# Substitutions in a nanobody against an Spx/MgsR family protein

The target was the Spx/MgsR family RNA polymerase-binding regulatory protein from Parachlamydiaceae bacterium.

Target sequence: MILYVYSKCSTCQKALSFLEEKKFAFIRKEITQTPPSIADLKSMLKFMNGNMKKLFNSSGQLYREMNLSEELKTMPEDDALTLLSQHGMLVKRPFLLADHFGLTGFNEINWAQKLQQQ

Starting nanobody (VHH), numbered sequentially along the chain: EVQLVESGGGVVQPGGSLRLSCVASRITVSTAFMAWYRQTPGNQRDWLATIYPSGYTRYADSVKGRFTVSRDNAKNTVYLQMNSLRPEDTALYYCRDIINGYWGQGTLVTVSS

All structures and all effects of substitutions described here were computed predictions, not measurements.

## R58Y

The first variant, R58Y in the binder's CDR2, made the modelled interaction much weaker than that of the starting design. Arginine had formed a salt bridge with target E71 and a hydrogen bond to target T74, whereas tyrosine only rested against E71. Losing the charge pair probably contributed, although contacts also shifted elsewhere. The starting design remained the incumbent, the best design so far and the parent of the next variant.

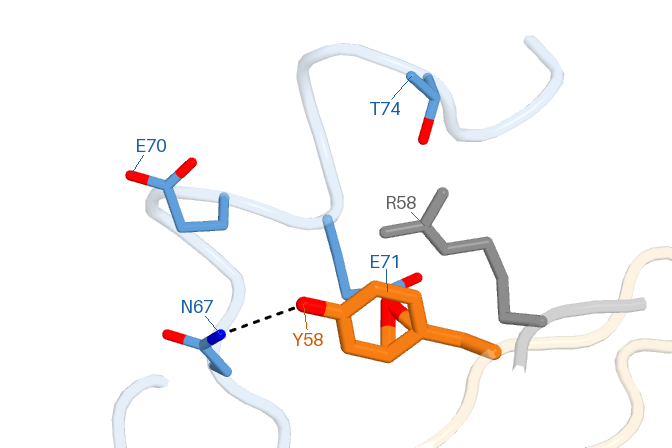
R58Y beside target N67, E70, E71 and T74, with the old side chain in gray, the new one in orange and target residues in blue. Dashes in these pictures mark polar contacts in a single prediction; only those that persist from model to model count as bonds in the text.

## Y52I/Y56V

The CDR2 pair Y52I/Y56V greatly weakened the modelled interaction. Binder Y52 had hydrogen-bonded to target E71 and lain against M75, P76 and D79, while binder Y56 also covered the proline. With the smaller aliphatic side chains, the nanobody could not be placed reliably. Reduced packing was a plausible cause, but neither substitution could be blamed individually.

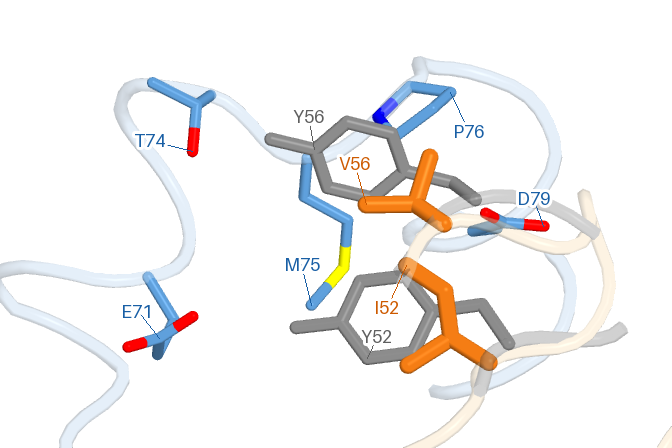
Y52I/Y56V with target E71, T74, M75, P76 and D79.

## Y52S/S54R

With Y52S/S54R, the modelled interaction became far weaker. Binder S54 had made both backbone and side-chain hydrogen bonds to target D79. Arginine might seem a natural partner for that aspartate, but no dependable binding arrangement emerged. Its bulk, the removal of the neighbouring tyrosine ring, or both may have been responsible.

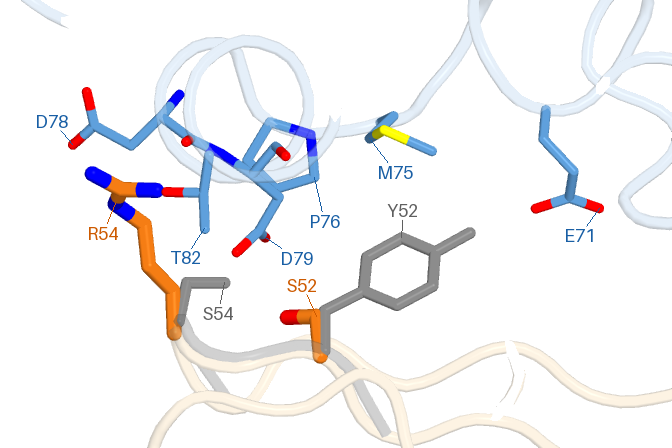
Y52S/S54R laid onto the earlier design's pose, with target E71, M75, P76, D78, D79 and T82.

## S54T/I98M

Combining S54T in CDR2 with I98M in CDR3 strengthened the modelled interaction, and this variant became the incumbent. Threonine kept both hydrogen bonds to target D79 and added packing against it, consistent with its extra methyl group. Binder I98 had rested on target M66, whereas methionine only grazed target L62 and M66. The contacts suggested a benefit from threonine, but the two substitutions were not tested separately.

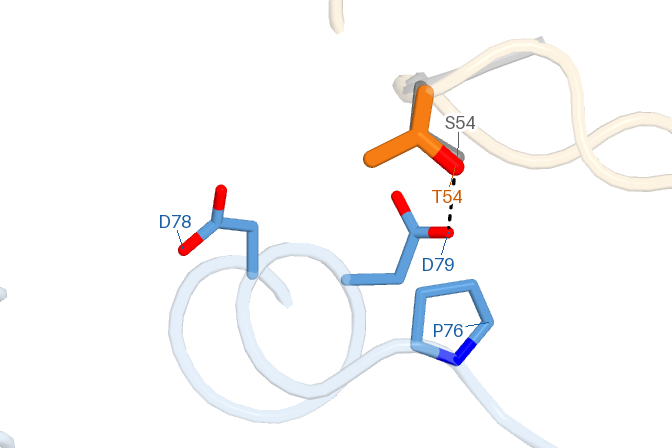
S54T beside target P76, D78 and D79.

## T31S

T31S in CDR1 left the modelled interaction essentially unchanged and was not carried forward. Both threonine and serine made a backbone hydrogen bond to target Q86, so the methyl group that distinguishes them appeared to matter little here.

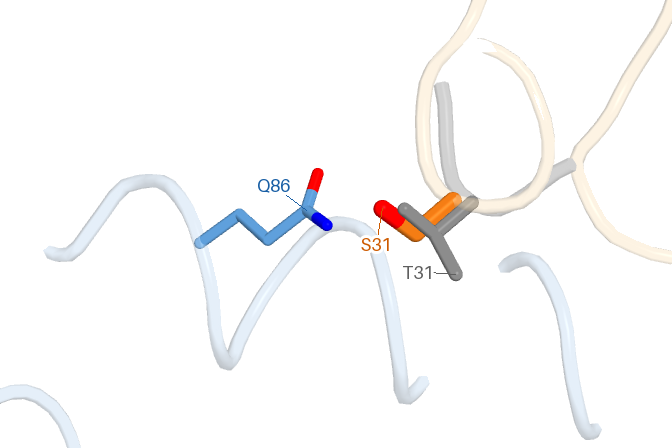
T31S next to target Q86.

## F33R/P53N

The modelled interaction weakened sharply with F33R/P53N. In the incumbent, F33 of CDR1 lay against target M66, D79 and L83, while P53 of CDR2 made only glancing contact with target D79 and T82. The variant had no reliable placement. A charge introduced into a largely hydrophobic patch was a likely difficulty, although removing proline could also have altered the loop.

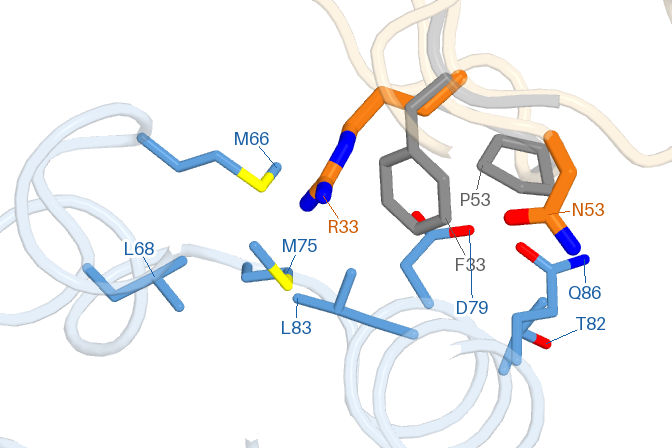
F33R/P53N laid onto the earlier design's pose, among target residues including M66, D79, T82 and L83.

## Y52N

On its own, Y52N made the modelled interaction much weaker. The incumbent's tyrosine hydrogen-bonded to target E71 and packed against M75 and D79. With asparagine, the geometry of the complex was uncertain, suggesting that a short amide suited this partly nonpolar site poorly despite its ability to form hydrogen bonds.

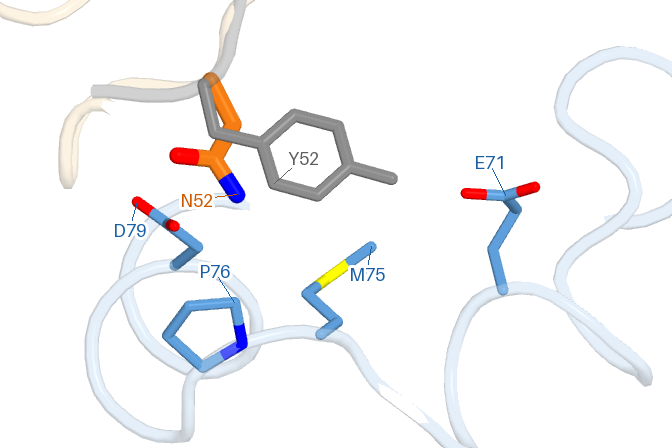
Y52N superimposed on the earlier design's pose, with target E71, M75, P76 and D79.

## Y52V/I99F

Y52V/I99F produced a far weaker modelled interaction. It removed the CDR2 ring that met target E71, M75 and D79, and enlarged the CDR3 residue that lay against target L83 and H87. The predicted complex was too uncertain to distinguish lost contact at one site from crowding at the other.

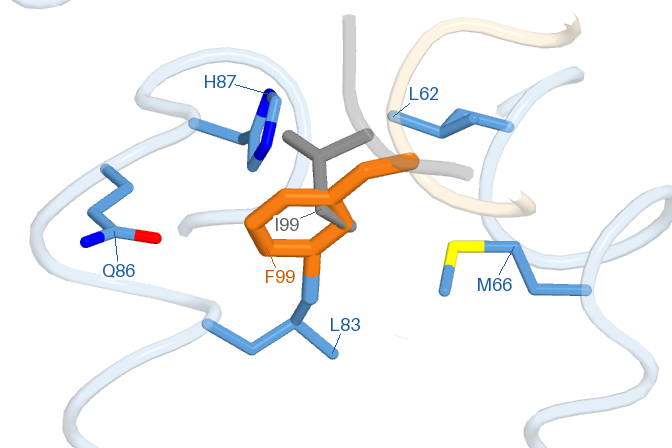
I99F with target L62, M66, L83, Q86 and H87.

## Y56S/R58T

Shortening two CDR2 side chains through Y56S/R58T weakened the modelled interaction greatly. Serine still touched target P76 but lost the tyrosine's packing and hydrogen bond with target T74. Threonine lay against T74, giving up the arginine's salt bridge to target E71.

Binder W47 and T50 gained hydrogen bonds to target E71, while binder T31 lost its bond to target Q86. The new contacts apparently could not compensate, and as with R58Y, the decline accompanied loss of the charge pair.

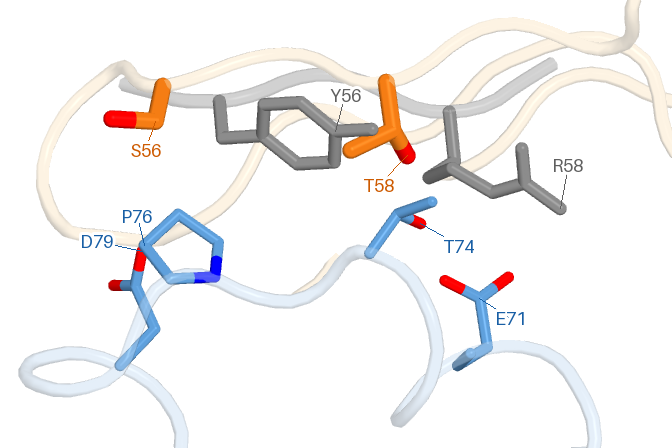
Y56S/R58T beside target E71, T74, P76 and D79.

## P53Y/I99Y

The variant P53Y/I99Y had a much weaker modelled interaction than the incumbent. Where proline had scarcely reached the target, binder Y53 made a backbone hydrogen bond to target D79 and packed against T82. Binder Y99 exchanged contact with target L83 for L62 and M66, and added a hydrogen bond to target H87.

These local gains did not explain the result. Accommodating two large rings may have shifted the interface, since binder T31 and Y56 lost their hydrogen bonds to target Q86 and T74, respectively.

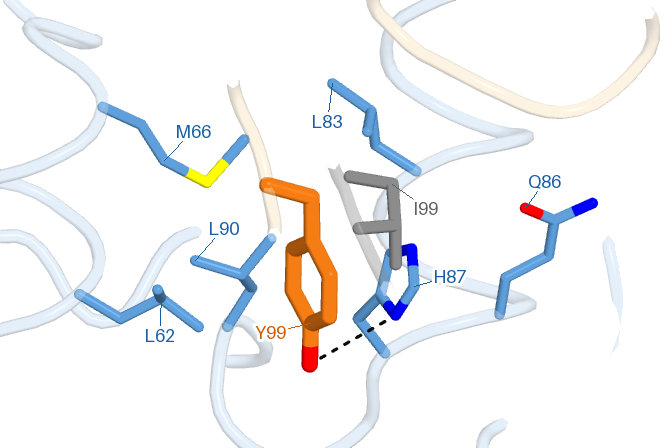
I99Y among target L62, M66, L83, Q86, H87 and L90.

## F33Y/T54D

F33Y/T54D left the modelled interaction far weaker, with no trustworthy docking geometry. The first substitution added a hydroxyl to the ring facing target M66, D79 and L83. The second put a carboxylate where threonine had hydrogen-bonded to target D79. Burial of a polar group and repulsion between aspartates were both plausible penalties, but could not be separated.

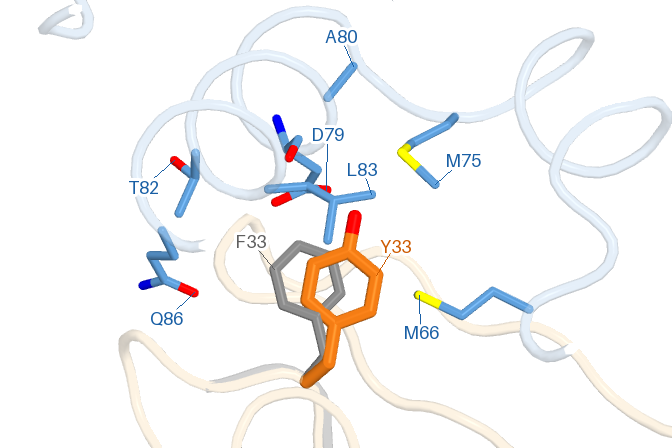
F33Y laid onto the earlier design's pose, with target residues including M66, M75, D79 and L83.

## Y52Q/T54N

Introducing two amides with Y52Q/T54N severely weakened the modelled interaction. The original side chains had both packed against target D79, with tyrosine also reaching target E71 and M75. No new contacts could be assigned with confidence. The amides may have reproduced neither the shape nor the hydrogen-bond geometry of the pair they replaced.

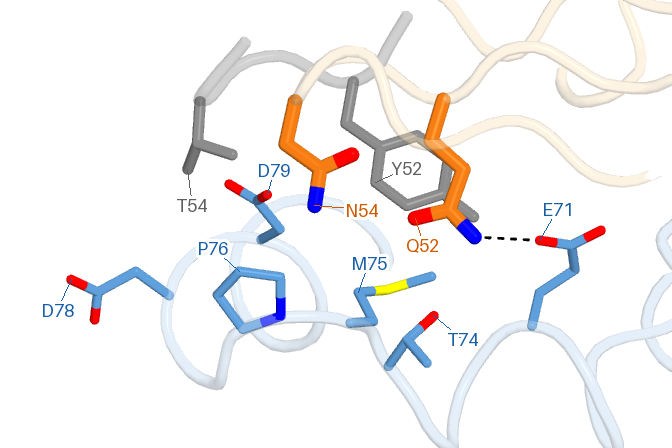
Y52Q/T54N with target E71, T74, M75, P76, D78 and D79.

## Y52V/T54K

The modelled interaction was also much weaker with Y52V/T54K, and the nanobody's position was unresolved. Lysine offered a positive charge near target D79 but removed the hydroxyl that had bonded to it. As with the earlier arginine, a simultaneous substitution at binder position 52 obscured the effect of the basic residue itself.

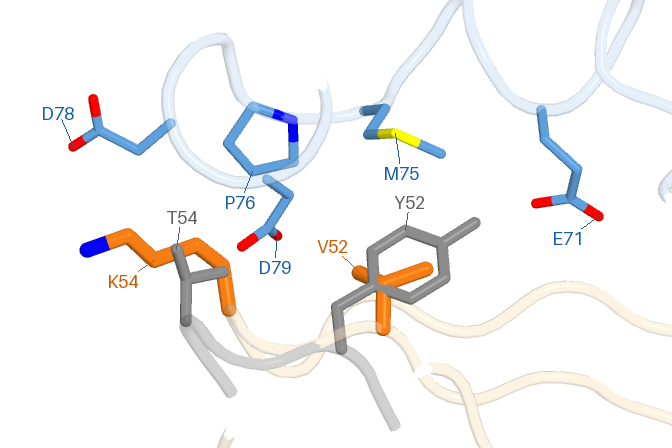
Y52V/T54K beside target E71, M75, P76, D78 and D79.

## F33R

F33R alone greatly weakened the modelled interaction and gave no credible placement. This substitution was therefore damaging even without P53N. Any attraction to target D79 seemingly failed to offset the loss of a hydrophobic ring against target M66 and L83.

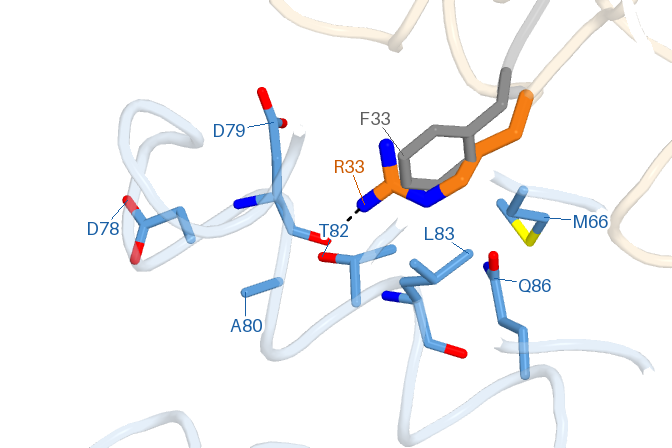
F33R among target residues including M66, D79, T82 and L83.

## Y52F

Y52F made the modelled interaction stronger and joined S54T/I98M in the new incumbent. Phenylalanine preserved the packing against target M75 and D79 while losing the hydrogen bond to target E71. That bond was evidently dispensable, perhaps because it did not repay the cost of stripping water from the tyrosine hydroxyl.

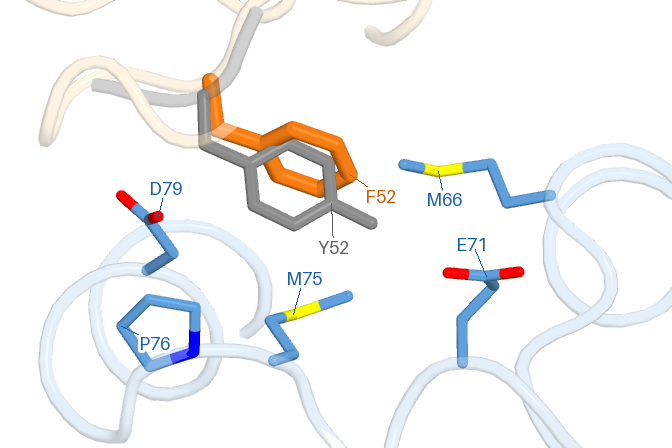
Y52F with target M66, E71, M75, P76 and D79.

## F33N

Relative to the new incumbent, F33N gave a far weaker modelled interaction. The binder's phenylalanine had lain against target D79, T82 and L83, and with asparagine the complex lacked a well-defined arrangement. Together with F33R, this suggested a need for a substantial nonpolar surface at this CDR1 position.

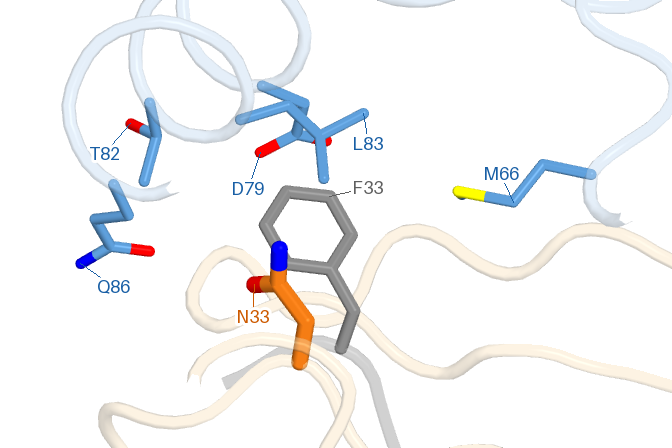
F33N beside target M66, D79, T82, L83 and Q86.

## F52T/I99S

With F52T/I99S, the modelled interaction grew stronger, and both substitutions were retained. Threonine gave up the ring's contact with target M75 but kept packing against D79 and added a hydrogen bond to it. In CDR3, isoleucine had touched target L83, Q86 and H87, whereas serine lay against target M66 and H87 and hydrogen-bonded to the histidine.

Elsewhere, binder F33 gained contact with target M66 and M75 while leaving T82, and binder R96 lost a salt bridge to target E65. The two small hydroxyl residues may have supplied well-placed hydrogen bonds while letting F33 take over the packing on methionine. Neither could be credited alone.

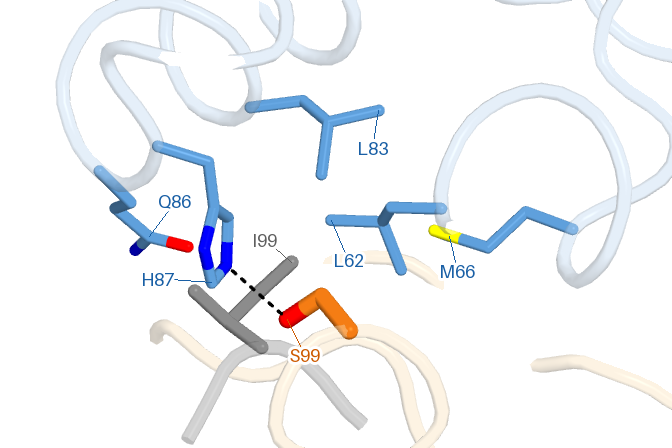
I99S with target L62, M66, L83, Q86 and H87.

## Y52T/S54T/I98M/I99S

The best design overall carried Y52T/S54T/I98M/I99S relative to the start. Its modelled interaction was much stronger than that of the starting nanobody, and its interface was predicted with confidence.

Final sequence: EVQLVESGGGVVQPGGSLRLSCVASRITVSTAFMAWYRQTPGNQRDWLATITPTGYTRYADSVKGRFTVSRDNAKNTVYLQMNSLRPEDTALYYCRDMSNGYWGQGTLVTVSS

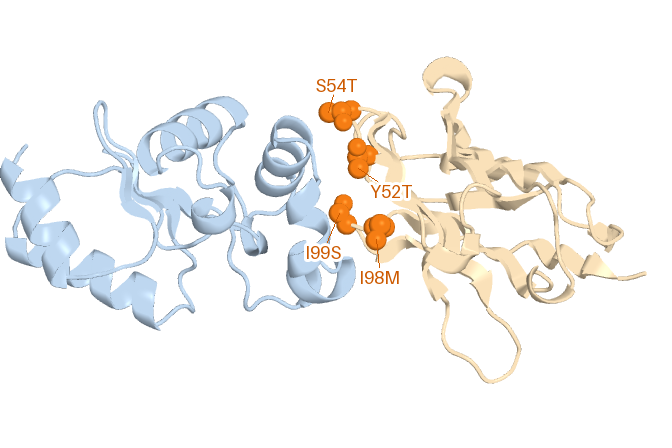
The whole final complex, with the target in pale blue, the binder in pale orange and side chains that differ from the start as orange spheres.

The predictions favored a binder that surrounded target D79 with small hydrogen-bond donors and covered the adjacent hydrophobic surface. Binder T52 and T54 supplied the donors, and F33 spread across target M66, M75, D79 and L83. Binder Y56 added an aromatic ring against target T74 and P76, with hydrogen bonds to T74, while binder R58 supplied a positive partner for target E71. In CDR3, M98 and S99 met target M66, and the small serine also bonded to target H87. Binder position 31 made a backbone hydrogen bond to target Q86 and accepted threonine or serine.

Binder position 52 followed no simple size rule: phenylalanine improved on tyrosine, and threonine was favored alongside S99, yet asparagine alone and pairs containing isoleucine, valine, serine or glutamine fared poorly. The predictions also argued against arginine or asparagine at binder position 33 and against giving up R58. More tentatively, because the evidence came from paired substitutions, they favored keeping P53 and Y56 and avoiding tyrosine at 33, charged or amide side chains at 54, and aromatic rings at 99.